# Mutating a minibinder against an AraC/XylS-type protein

The target was a Bacteroidota protein containing an AraC/XylS-type helix-turn-helix domain. The site lay in its C-terminal region, where short helices and their connecting loops present a mixture of hydrophobic and charged side chains.

Target sequence: MNKHISDQLRYLTIGASDEDWGIVVTTIGYQFIPPKSQYPLSCHPENYNFKPQTGRILNEYQLVYITKGSGYFSSQSCKMQKINAGTMILLFPGEWHSYYPDKETGWDEYWVGFRGIHIDKRVEKRFFTKEEPLHKIGLSATIVGLYEDVLKFASQEKSGYQQMISSIVLHILGTVYYKKKNSSFTNTYVVDKINEARILMKEQIENPMSPEEIASQLGLGYSWFRRMFKEYTGVSPAQYQLQQKLLRAKELLTGSNLNISEIAYNLKFENAGQFSTFFKKKEGVTPSEFRERAH

Starting binder: SDEISEEVFEEIKEYLEKIGVDVSKHEESLRDKDDVEYFLMMLSGKLSKKLSDEKLEELYDFFEEKLGEKFGDDLRDFYEASR

Predicted starting complex, target first:
């Protein structure tokens, strides 16, 4: 597609107020690497240059998107693997890594370098991990468009461009995360089973099956079910059931004449005291206070 | 949302069995703090009637030590509401 890509390389200026935003973009680029060519191309500043045989360590994150061809990736936490077009590589600060195109195919690569506390927090909370740096997200014109938008805003350098392009980086990260959660035939089976479980839980709020019984009814081992349910929904099956009880409690408080003890009984709490403690912990107010506000 | 180490899991299992709770069909529900919280909620009526005030204090202290101060405080608040 593009034969002259070295001019699509930018190392960006970061002002003091940009740091306060919580994400800053340090570099953005695109390179076409033909078959049987040298890698990396010698147009990079010294601190971003590296030799594939020795690798490098950066003080920033990078999202490297391979859109054509194939090659290889390895890191401190990830054994060498062959990678193909449609792969997004997430590089971590302080993490040794190396990657290069296959000599027979070459490859097309987009990259964006970034850092900041908002990204550090997401890594701390394990939305992204060093042990899973490779994401097979497929070829996406939308993602390519996002990289091209970063290049465009970076070339214009209008006031506020750092905030704009850092938001685009977060969009790319969100897209990677979303596609990870929802892609593959295995994920379709898992998603269907998790949704079946959620339907059972919603239907059985007042006579709940245990999470173990739900897994059994769906033909699943509980340990696997619990992990997949938590991975897909963000909470354990037990916590999801508690959230459904809370929702049902609010419906009964605002839409019925049942007293607090009757609601507690219908939801299988031992008594009104237990129910009230649970409700206040989750809502910040007692059931009676909640009902009064709705009045 | 913290997973419980194998060492702490075994200690919780042993403690619950010592006070008369059969955990044989619920072991996987004892692998995460959130699941342990739910399990203990479901037992609150039985344990509040079965255990003396002194034994209930030991229960809260045990879970505070193994799963943290907030966990123990929340457990106490929940159990004492049933008394």
């Amino acid at each position: 597609m593009n034969k002259h890509i070295s001019d699509q390389l930018r190392y960006l200026t970061i002002g003091a107020s940009d740091e306060d935003w919580g994400i800053v973009v340090t570099t953005i680029g695109y390179q076409f690497i033909p078959p049987k060519s040298q890698y990396p191309l010698s147009c990079h500043p010294e601190n971003y240059n590296f030799k594939p045989q020795t690798g490098r360590i950066l003080n920033e994150y990078q999202l490297v998107y391979i859109t054509k061809g194939s090659g290889y990736f390895s890191s401190q936490s990830c054994k060498m693997q062959k990678i193909n077009a449609g792969t997004m590589i997430l590089l971590f600060p302080g993490e040794w890594h190396s990657y290069y195109p296959d000599k027979e195919t070459g490859w097309d690569e987009y990259w964006v370098g970034f850092r900041g506390i908002h990204i550090d927090k997401r890594v701390e909370k394990r939305f992204f991990t060093k042990e899973e740096p490779l994401h097979k997200i497929g070829l996406s014109a939308t993602i390519v468009g996002l990289y091209e938008d970063v290049l465009k805003f970076a070339s214009q350098e209008k006031s506020g461009y750092q905030q704009m392009i850092s938001s685009i980086v977060l969009h790319i990260l969100g897209t990677v995360y979303y596609k990870k959660k929802n892609s593959s035939f295995t994920n379709t089976y898992v998603v269907d089973k998790i949704n079946e479980a959620r339907i059972l839980m919603k239907e059985q709020i007042e006579n709940p099956m245990s999470p173990e019984e739900i897994a059994s009814q769906l033909g699943l081992g509980y340990s696997w079910f619990r992990r997949m349910f938590k991975e897909y929904t963000g909470v354990s099956p037990a916590q999801y059931q508690l959230q459904q009880k809370l929702l049902r409690a609010k419906e009964l408080l605002t839409g019925s004449n049942l007293n607090i003890s009757e609601i507690a009984y219908n939801l299988k709490f031992e008594n009104a005291g237990q129910f009230s403690t649970f409700f206040k912990k989750k809502e910040g107010v007692t059931p009676s206070e909640f009902r009064e506000r709705a009045h | 949302s913290d997973e419980i180490s194998e060492e702490v899991f075994e200690e919780i299992k042993e403690y619950l069995e010592k006070i008369g709770v059969d955990v044989s069909k619920h072991e996987e529900s004892l692998r995460d703090k959130d699941d342990v919280e739910y399990f203990l909620m479901m037992l609150s009526g039985k344990l509040s009637k079965k255990l003396s005030d002194e034994k209930l204090e030991e229960l809260y202290d045990f879970f505070e030590e193994k799963l943290g101060e907030k966990f123990g405080d929340d457990l106490r608040d929940f159990y004492e509401a049933s008394r």

Every structure, and every gain, loss or lack of change in binding, was a computational estimate rather than a measurement. All mutations were in the 83-residue binder, and residues numbered above 200 belong to the target. Each variant was made from the baseline, meaning the best design so far, and compared with it. The starting design could not be placed reliably on the target, so its residues had no assignable contacts.

## 1. Glu37 to Asp and Gly45 to Ser

These mutations in binder helix 2 shortened an acid and added a small polar side chain. The pair was flagged as probably indistinguishable from the baseline in binding. Asp37 formed a salt bridge with target Lys282 and Ser45 lay against Glu270, but these contacts brought no predicted advantage, and neither mutation was kept.

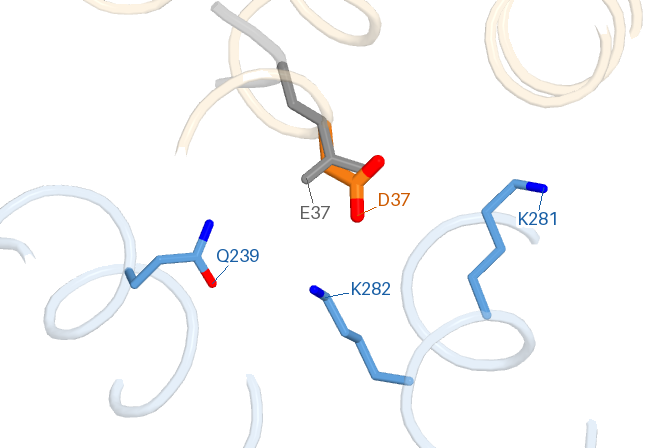
Glu37 to Asp near target Gln239, Lys281 and Lys282, with the old side chain gray, the new one orange and target residues blue. Each close-up shows one of several predicted models, with close polar atoms joined by dashes; the text goes by what most predictions agree on, which may be fewer bonds.

## 2. Tyr38 to Met

Also in helix 2, an aromatic ring gave way to a flexible chain. The modelled complex seemed more loosely bound. Its placement remained uncertain, so losing the ring's broad surface was only a possible explanation.

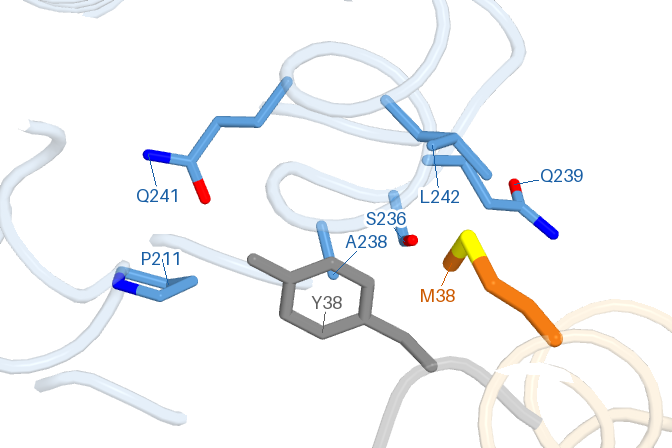
Tyr38 to Met, with target Pro211, Ala238, Gln241 and Leu242.

## 3. Met41 to Phe

One turn further along, a flexible hydrophobic residue became aromatic. The binder was expected to bind just as tightly. The added bulk did not settle it into a definite position, and Met41 stayed.

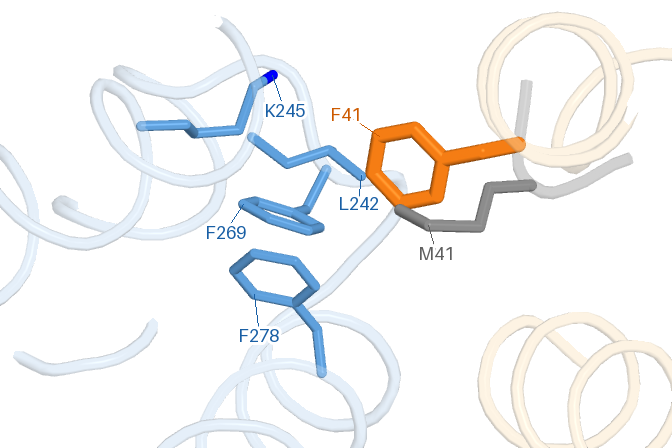
Met41 to Phe, with target Leu242, Lys245, Phe269 and Phe278.

## 4. Ser1 to Asp and Ala81 to Trp

This variant put an acid at the N-terminus and a large ring in helix 4. It was flagged as probably looser than the baseline. Tryptophan may have been too bulky, but without a dependable model or separate mutations, neither change could be blamed.

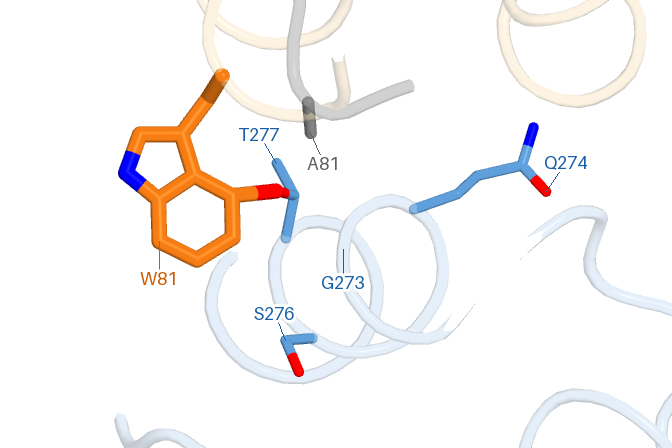
Ala81 to Trp, with target Gly273, Gln274, Ser276 and Thr277.

## 5. Glu37 to Phe

Here the helix 2 acid became a hydrophobic ring. The predicted complex seemed more loosely bound, and its arrangement was unresolved. Since the variant containing Asp37 had held level, the position plausibly preferred a negative charge.

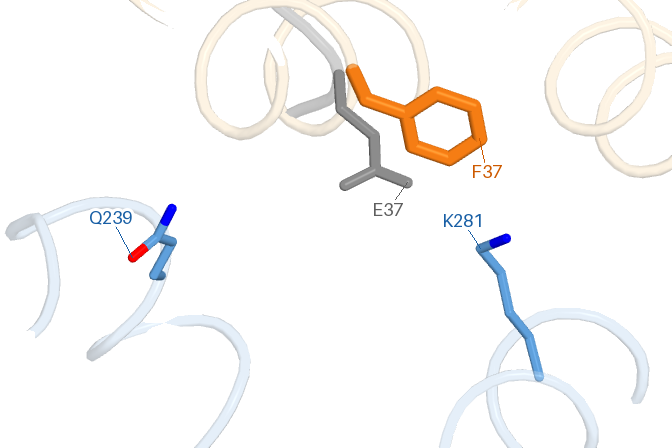
Glu37 to Phe, with target Gln239 and Lys281.

## 6. Ser1 to Thr

The N-terminal residue gained a methyl group. The binder was expected to bind about as tightly as before. Thr1 made no persistent contact with the target, consistent with the neutral result, and was not kept.

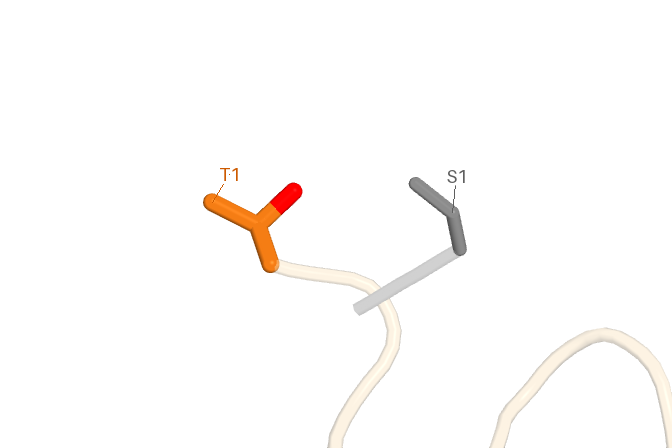
Ser1 to Thr, with the old binder laid onto the new pose and no target residue close enough to draw.

## 7. Gly45 to His

This mutation placed an imidazole ring on helix 2 where there had been no side chain. It was flagged as probably weakening binding. No reliable geometry emerged, although the tolerance of serine in variant 1 hinted that only small residues fitted here.

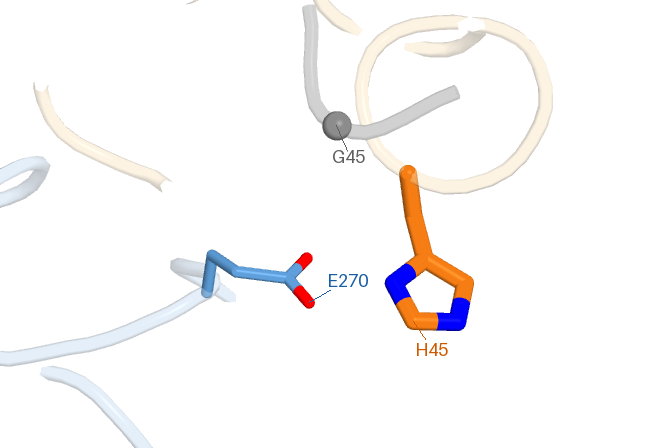
Gly45 to His, with target Glu270.

## 8. Ser1 to Tyr

The N-terminal serine became a large aromatic residue. In the prediction, the complex seemed just as tightly bound. The binder still had no well-defined position, and the starting design remained the baseline.

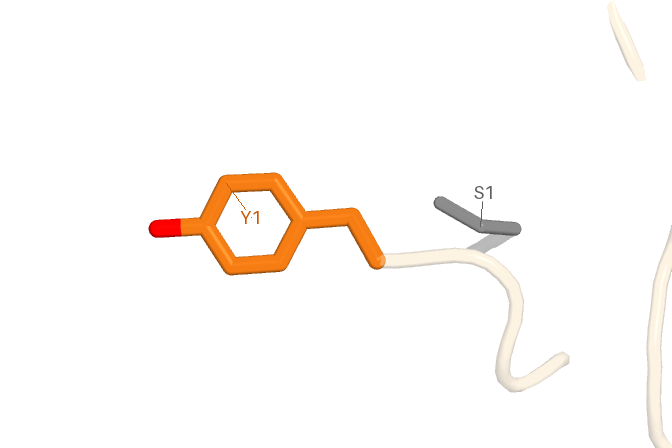
Ser1 to Tyr, with the old binder laid onto the new pose and no target residue near enough to show.

## 9. Ser1 to Glu and Asp35 to Gly

This variant added an acid at the N-terminus and removed one from helix 2. The binder was expected to bind more tightly, and both mutations entered the baseline.

The complex now had a defined arrangement, in which Glu1 made no lasting target contact and Gly35 only grazed Ala238. Removing the aspartate may have let helix 2 approach the target, but Gly35 was never tested alone, and these sparse contacts did not explain the gain.

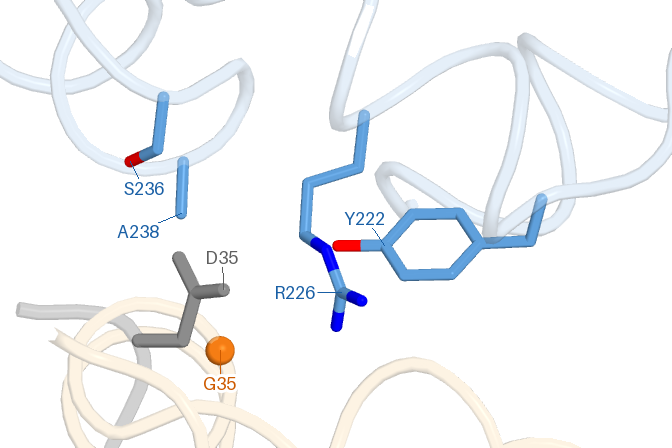
Asp35 to Gly, with target Tyr222, Arg226, Ser236 and Ala238.

## 10. Ser82 to Glu

Ser82, in helix 4, rested against target Glu270 and Gln274. Its mutation to glutamate was flagged as probably loosening the complex. The binder could no longer be placed with confidence, perhaps because a longer, negative side chain crowded this spot and repelled Glu270.

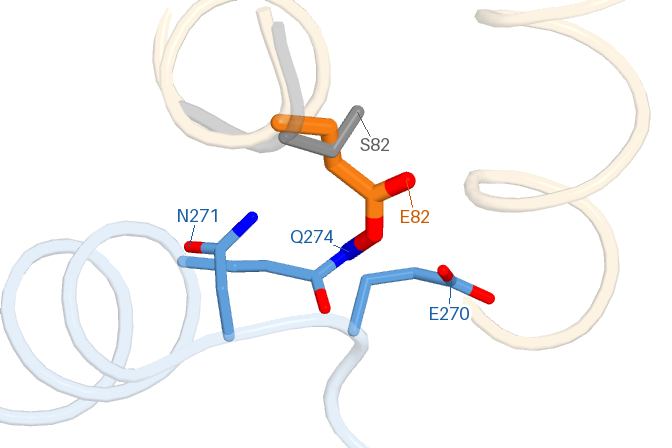
Ser82 to Glu, with target Glu270, Asn271 and Gln274.

## 11. Asp32 to Glu and Asp74 to Glu

Asp32, in a binder loop, formed a salt bridge with target Arg226, as did Asp74 in helix 4 with Lys281. With both lengthened, the modelled complex seemed just as tightly bound.

Both bridges survived, suggesting that charge mattered more than reach. Elsewhere, new contacts with Leu242, Lys245 and Lys281 came with losses at Lys230 and Glu212. The baseline kept its aspartates.

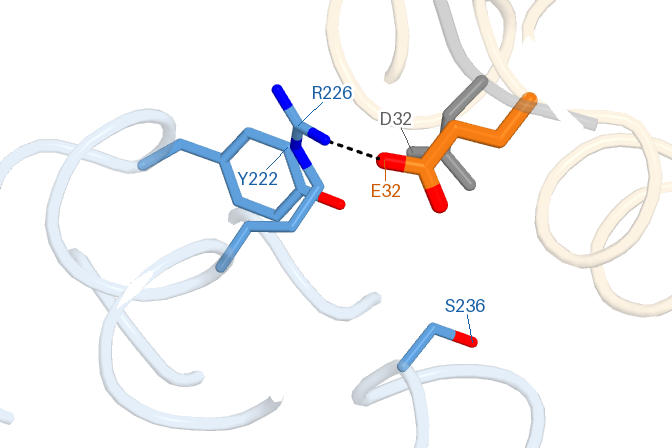
Asp32 to Glu, with target Tyr222, Arg226 and Ser236.

## 12. Glu37 to Tyr

In the baseline, Glu37 hydrogen-bonded to target Gln239. With tyrosine there, the binder was expected to bind less tightly. Its placement became uncertain again. Both aromatic replacements had now fared poorly, suggesting that a hydroxyl on a ring could not substitute for a carboxylate near Gln239 and the target's lysines.

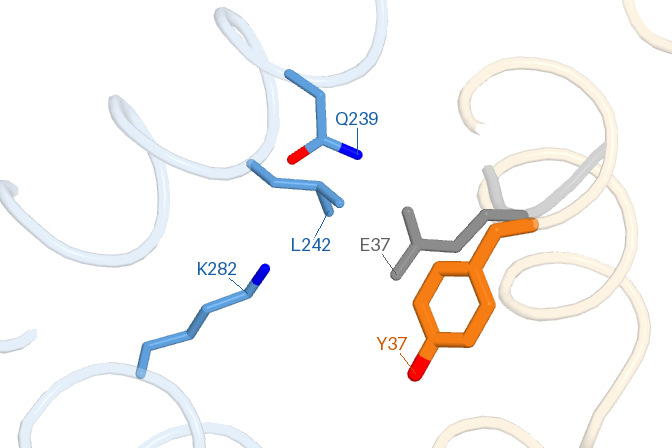
Glu37 to Tyr, laid onto the earlier design's pose, with target Gln239, Leu242 and Lys282.

## 13. Glu28 to Val and Ser44 to Gln

Glu28, in the loop before helix 2, lay against target Glu212 and Tyr222, with a backbone hydrogen bond to Glu212 and another hydrogen bond to Ser223. Ser44, in helix 2, hydrogen-bonded to Gln274. The double mutation was flagged as probably leaving binding unchanged.

Val28 retained the backbone bond and the Tyr222 contact, while Gln44 found no steady partner. Other contacts shifted, with gains at Pro211, Leu242 and Lys281 and losses at Glu212 and Lys230. The two mutations may have offset each other, and neither was kept.

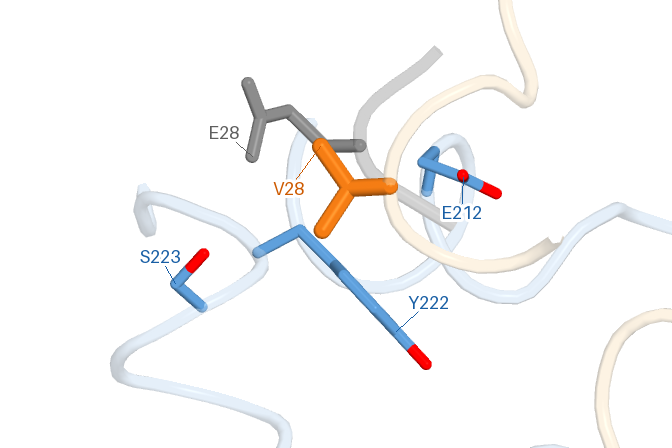
Glu28 to Val, with target Glu212, Tyr222 and Ser223.

## 14. Glu28 to Lys

This mutation reversed the charge of the loop residue touching target Glu212, Tyr222 and Ser223. The predicted complex seemed far more tightly bound, and Lys28 joined the baseline.

Lysine kept the backbone bond and the packing against Glu212 and Tyr222, but lost the Ser223 bond. Binder Met42 reached Lys245 and Leu43 reached Pro208 and Ser210, while Ser44 and Ala81 lost Gln274. Replacing repulsion from Glu212 with attraction was the likely benefit, although no salt bridge appeared. The valine variant had also removed the acid without a net gain, so positive charge or length may have mattered too.

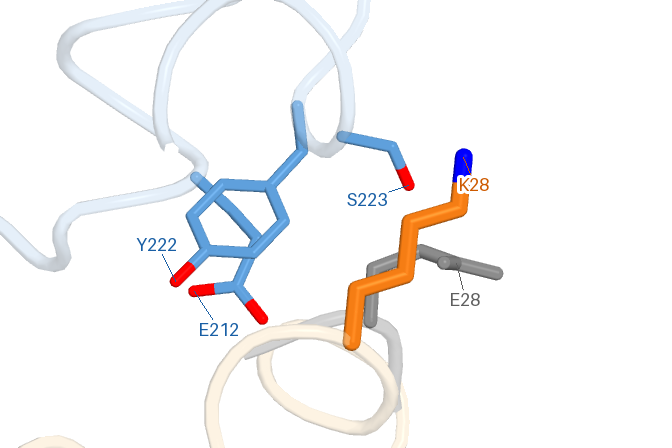
Glu28 to Lys, with target Glu212, Tyr222 and Ser223.

## 15. Tyr38 to Trp

Tyr38 sat against target Pro211, Ala238, Gln241 and Leu242, hydrogen-bonding to Gln241 and the backbone of Met209. With tryptophan, the binder was expected to bind more tightly, and the mutation was carried forward.

Trp38 gave up the Met209 hydrogen bond but kept the rest and extended its packing across Pro208, Met209 and Ser210. Ser44 and Ala81 regained Gln274, and Ala81 added a backbone bond to Asn271, while the recent Met42 and Leu43 contacts disappeared. The larger ring probably covered this mostly nonpolar patch better, consistent with methionine's poorer showing earlier.

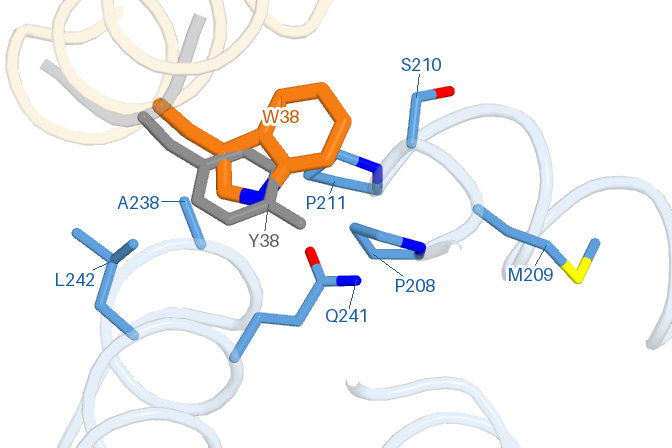
Tyr38 to Trp, with target Pro208 through Pro211, Ala238, Gln241 and Leu242.

## 16. Phe78 to Ser

Phe78, in helix 4, nestled against target Phe269, Gln274 and Phe278. Its mutation to serine was flagged as probably much looser than the baseline. Ser78 only brushed Gln274 and Thr277, and binder Met41 lost its contact with Leu242. Removing the ring probably emptied an aromatic cluster that also supported the neighbouring packing.

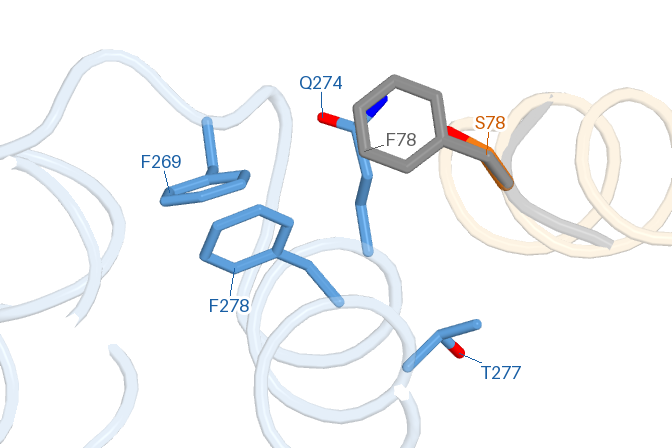
Phe78 to Ser, with target Phe269, Gln274, Thr277 and Phe278.

## 17. Ser82 to Thr and Arg83 to Ile

Ser82 lay against target Glu270 and Gln274, while the terminal Arg83 lightly touched Asn271. With both mutated, the modelled complex seemed far more loosely bound.

Thr82 lost serine's packing and merely skimmed Asn271 and Gly273. Ile83 made only glancing contacts with Asn271, Ala272 and Gly273, and Ala81 came against Gly273. Two branched side chains may have displaced the helix end, or the arginine's charge may have been missed, but their effects could not be separated.

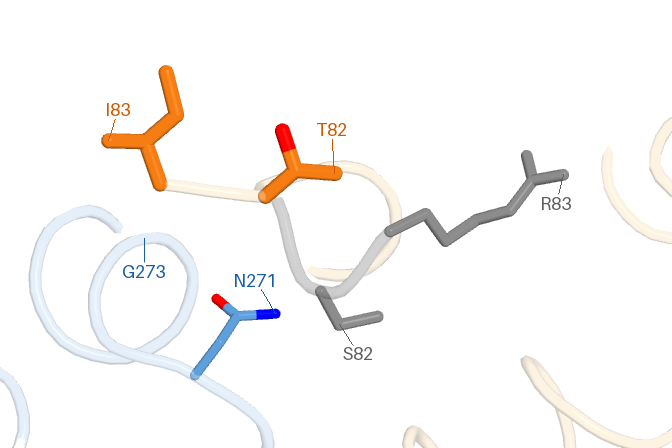
Ser82 to Thr and Arg83 to Ile, with the old binder laid onto the new pose, beside target Asn271 and Gly273.

## What this target wants from a binder

The best design was variant 15, carrying Ser1 to Glu, Glu28 to Lys, Asp35 to Gly and Tyr38 to Trp. It had a confidently modelled interface and was predicted to bind far more tightly than the start.

Final binder: EDEISEEVFEEIKEYLEKIGVDVSKHEKSLRDKDGVEWFLMMLSGKLSKKLSDEKLEELYDFFEEKLGEKFGDDLRDFYEASR

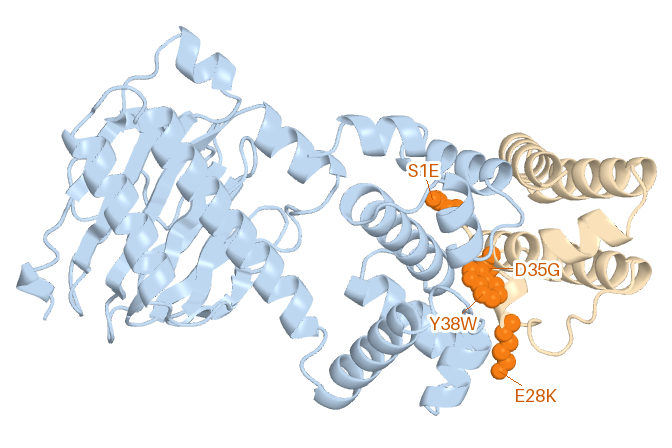
The whole final complex, with the target pale blue, the binder pale orange and side chains that differ from the start as orange spheres.

The predictions favored two aromatic anchors on the binder: Trp38 across the target patch running from Pro208 to Leu242, and Phe78 against Phe269 and Phe278, with Met41 packing nearby. They also favored lysine at position 28, in a loop whose backbone hydrogen-bonded to target Glu212. Glycine at position 35 accompanied a predicted gain, though its own contribution remained unproven.

Around these anchors, the models paired binder acids with target bases: Asp2 with Lys230, Asp32 with Arg226, Glu37 with Lys282, and Asp74 and Asp77 with Lys281. Asp34 added hydrogen bonds to Ser236 and Gln239. Small residues appeared to suit positions 45, 81 and 82, although part of that evidence came from paired mutations.

The predictions argued against replacing either aromatic anchor with a smaller, non-aromatic residue, putting rings at positions 37 or 45, or placing an acid beside target Glu212 or Glu270.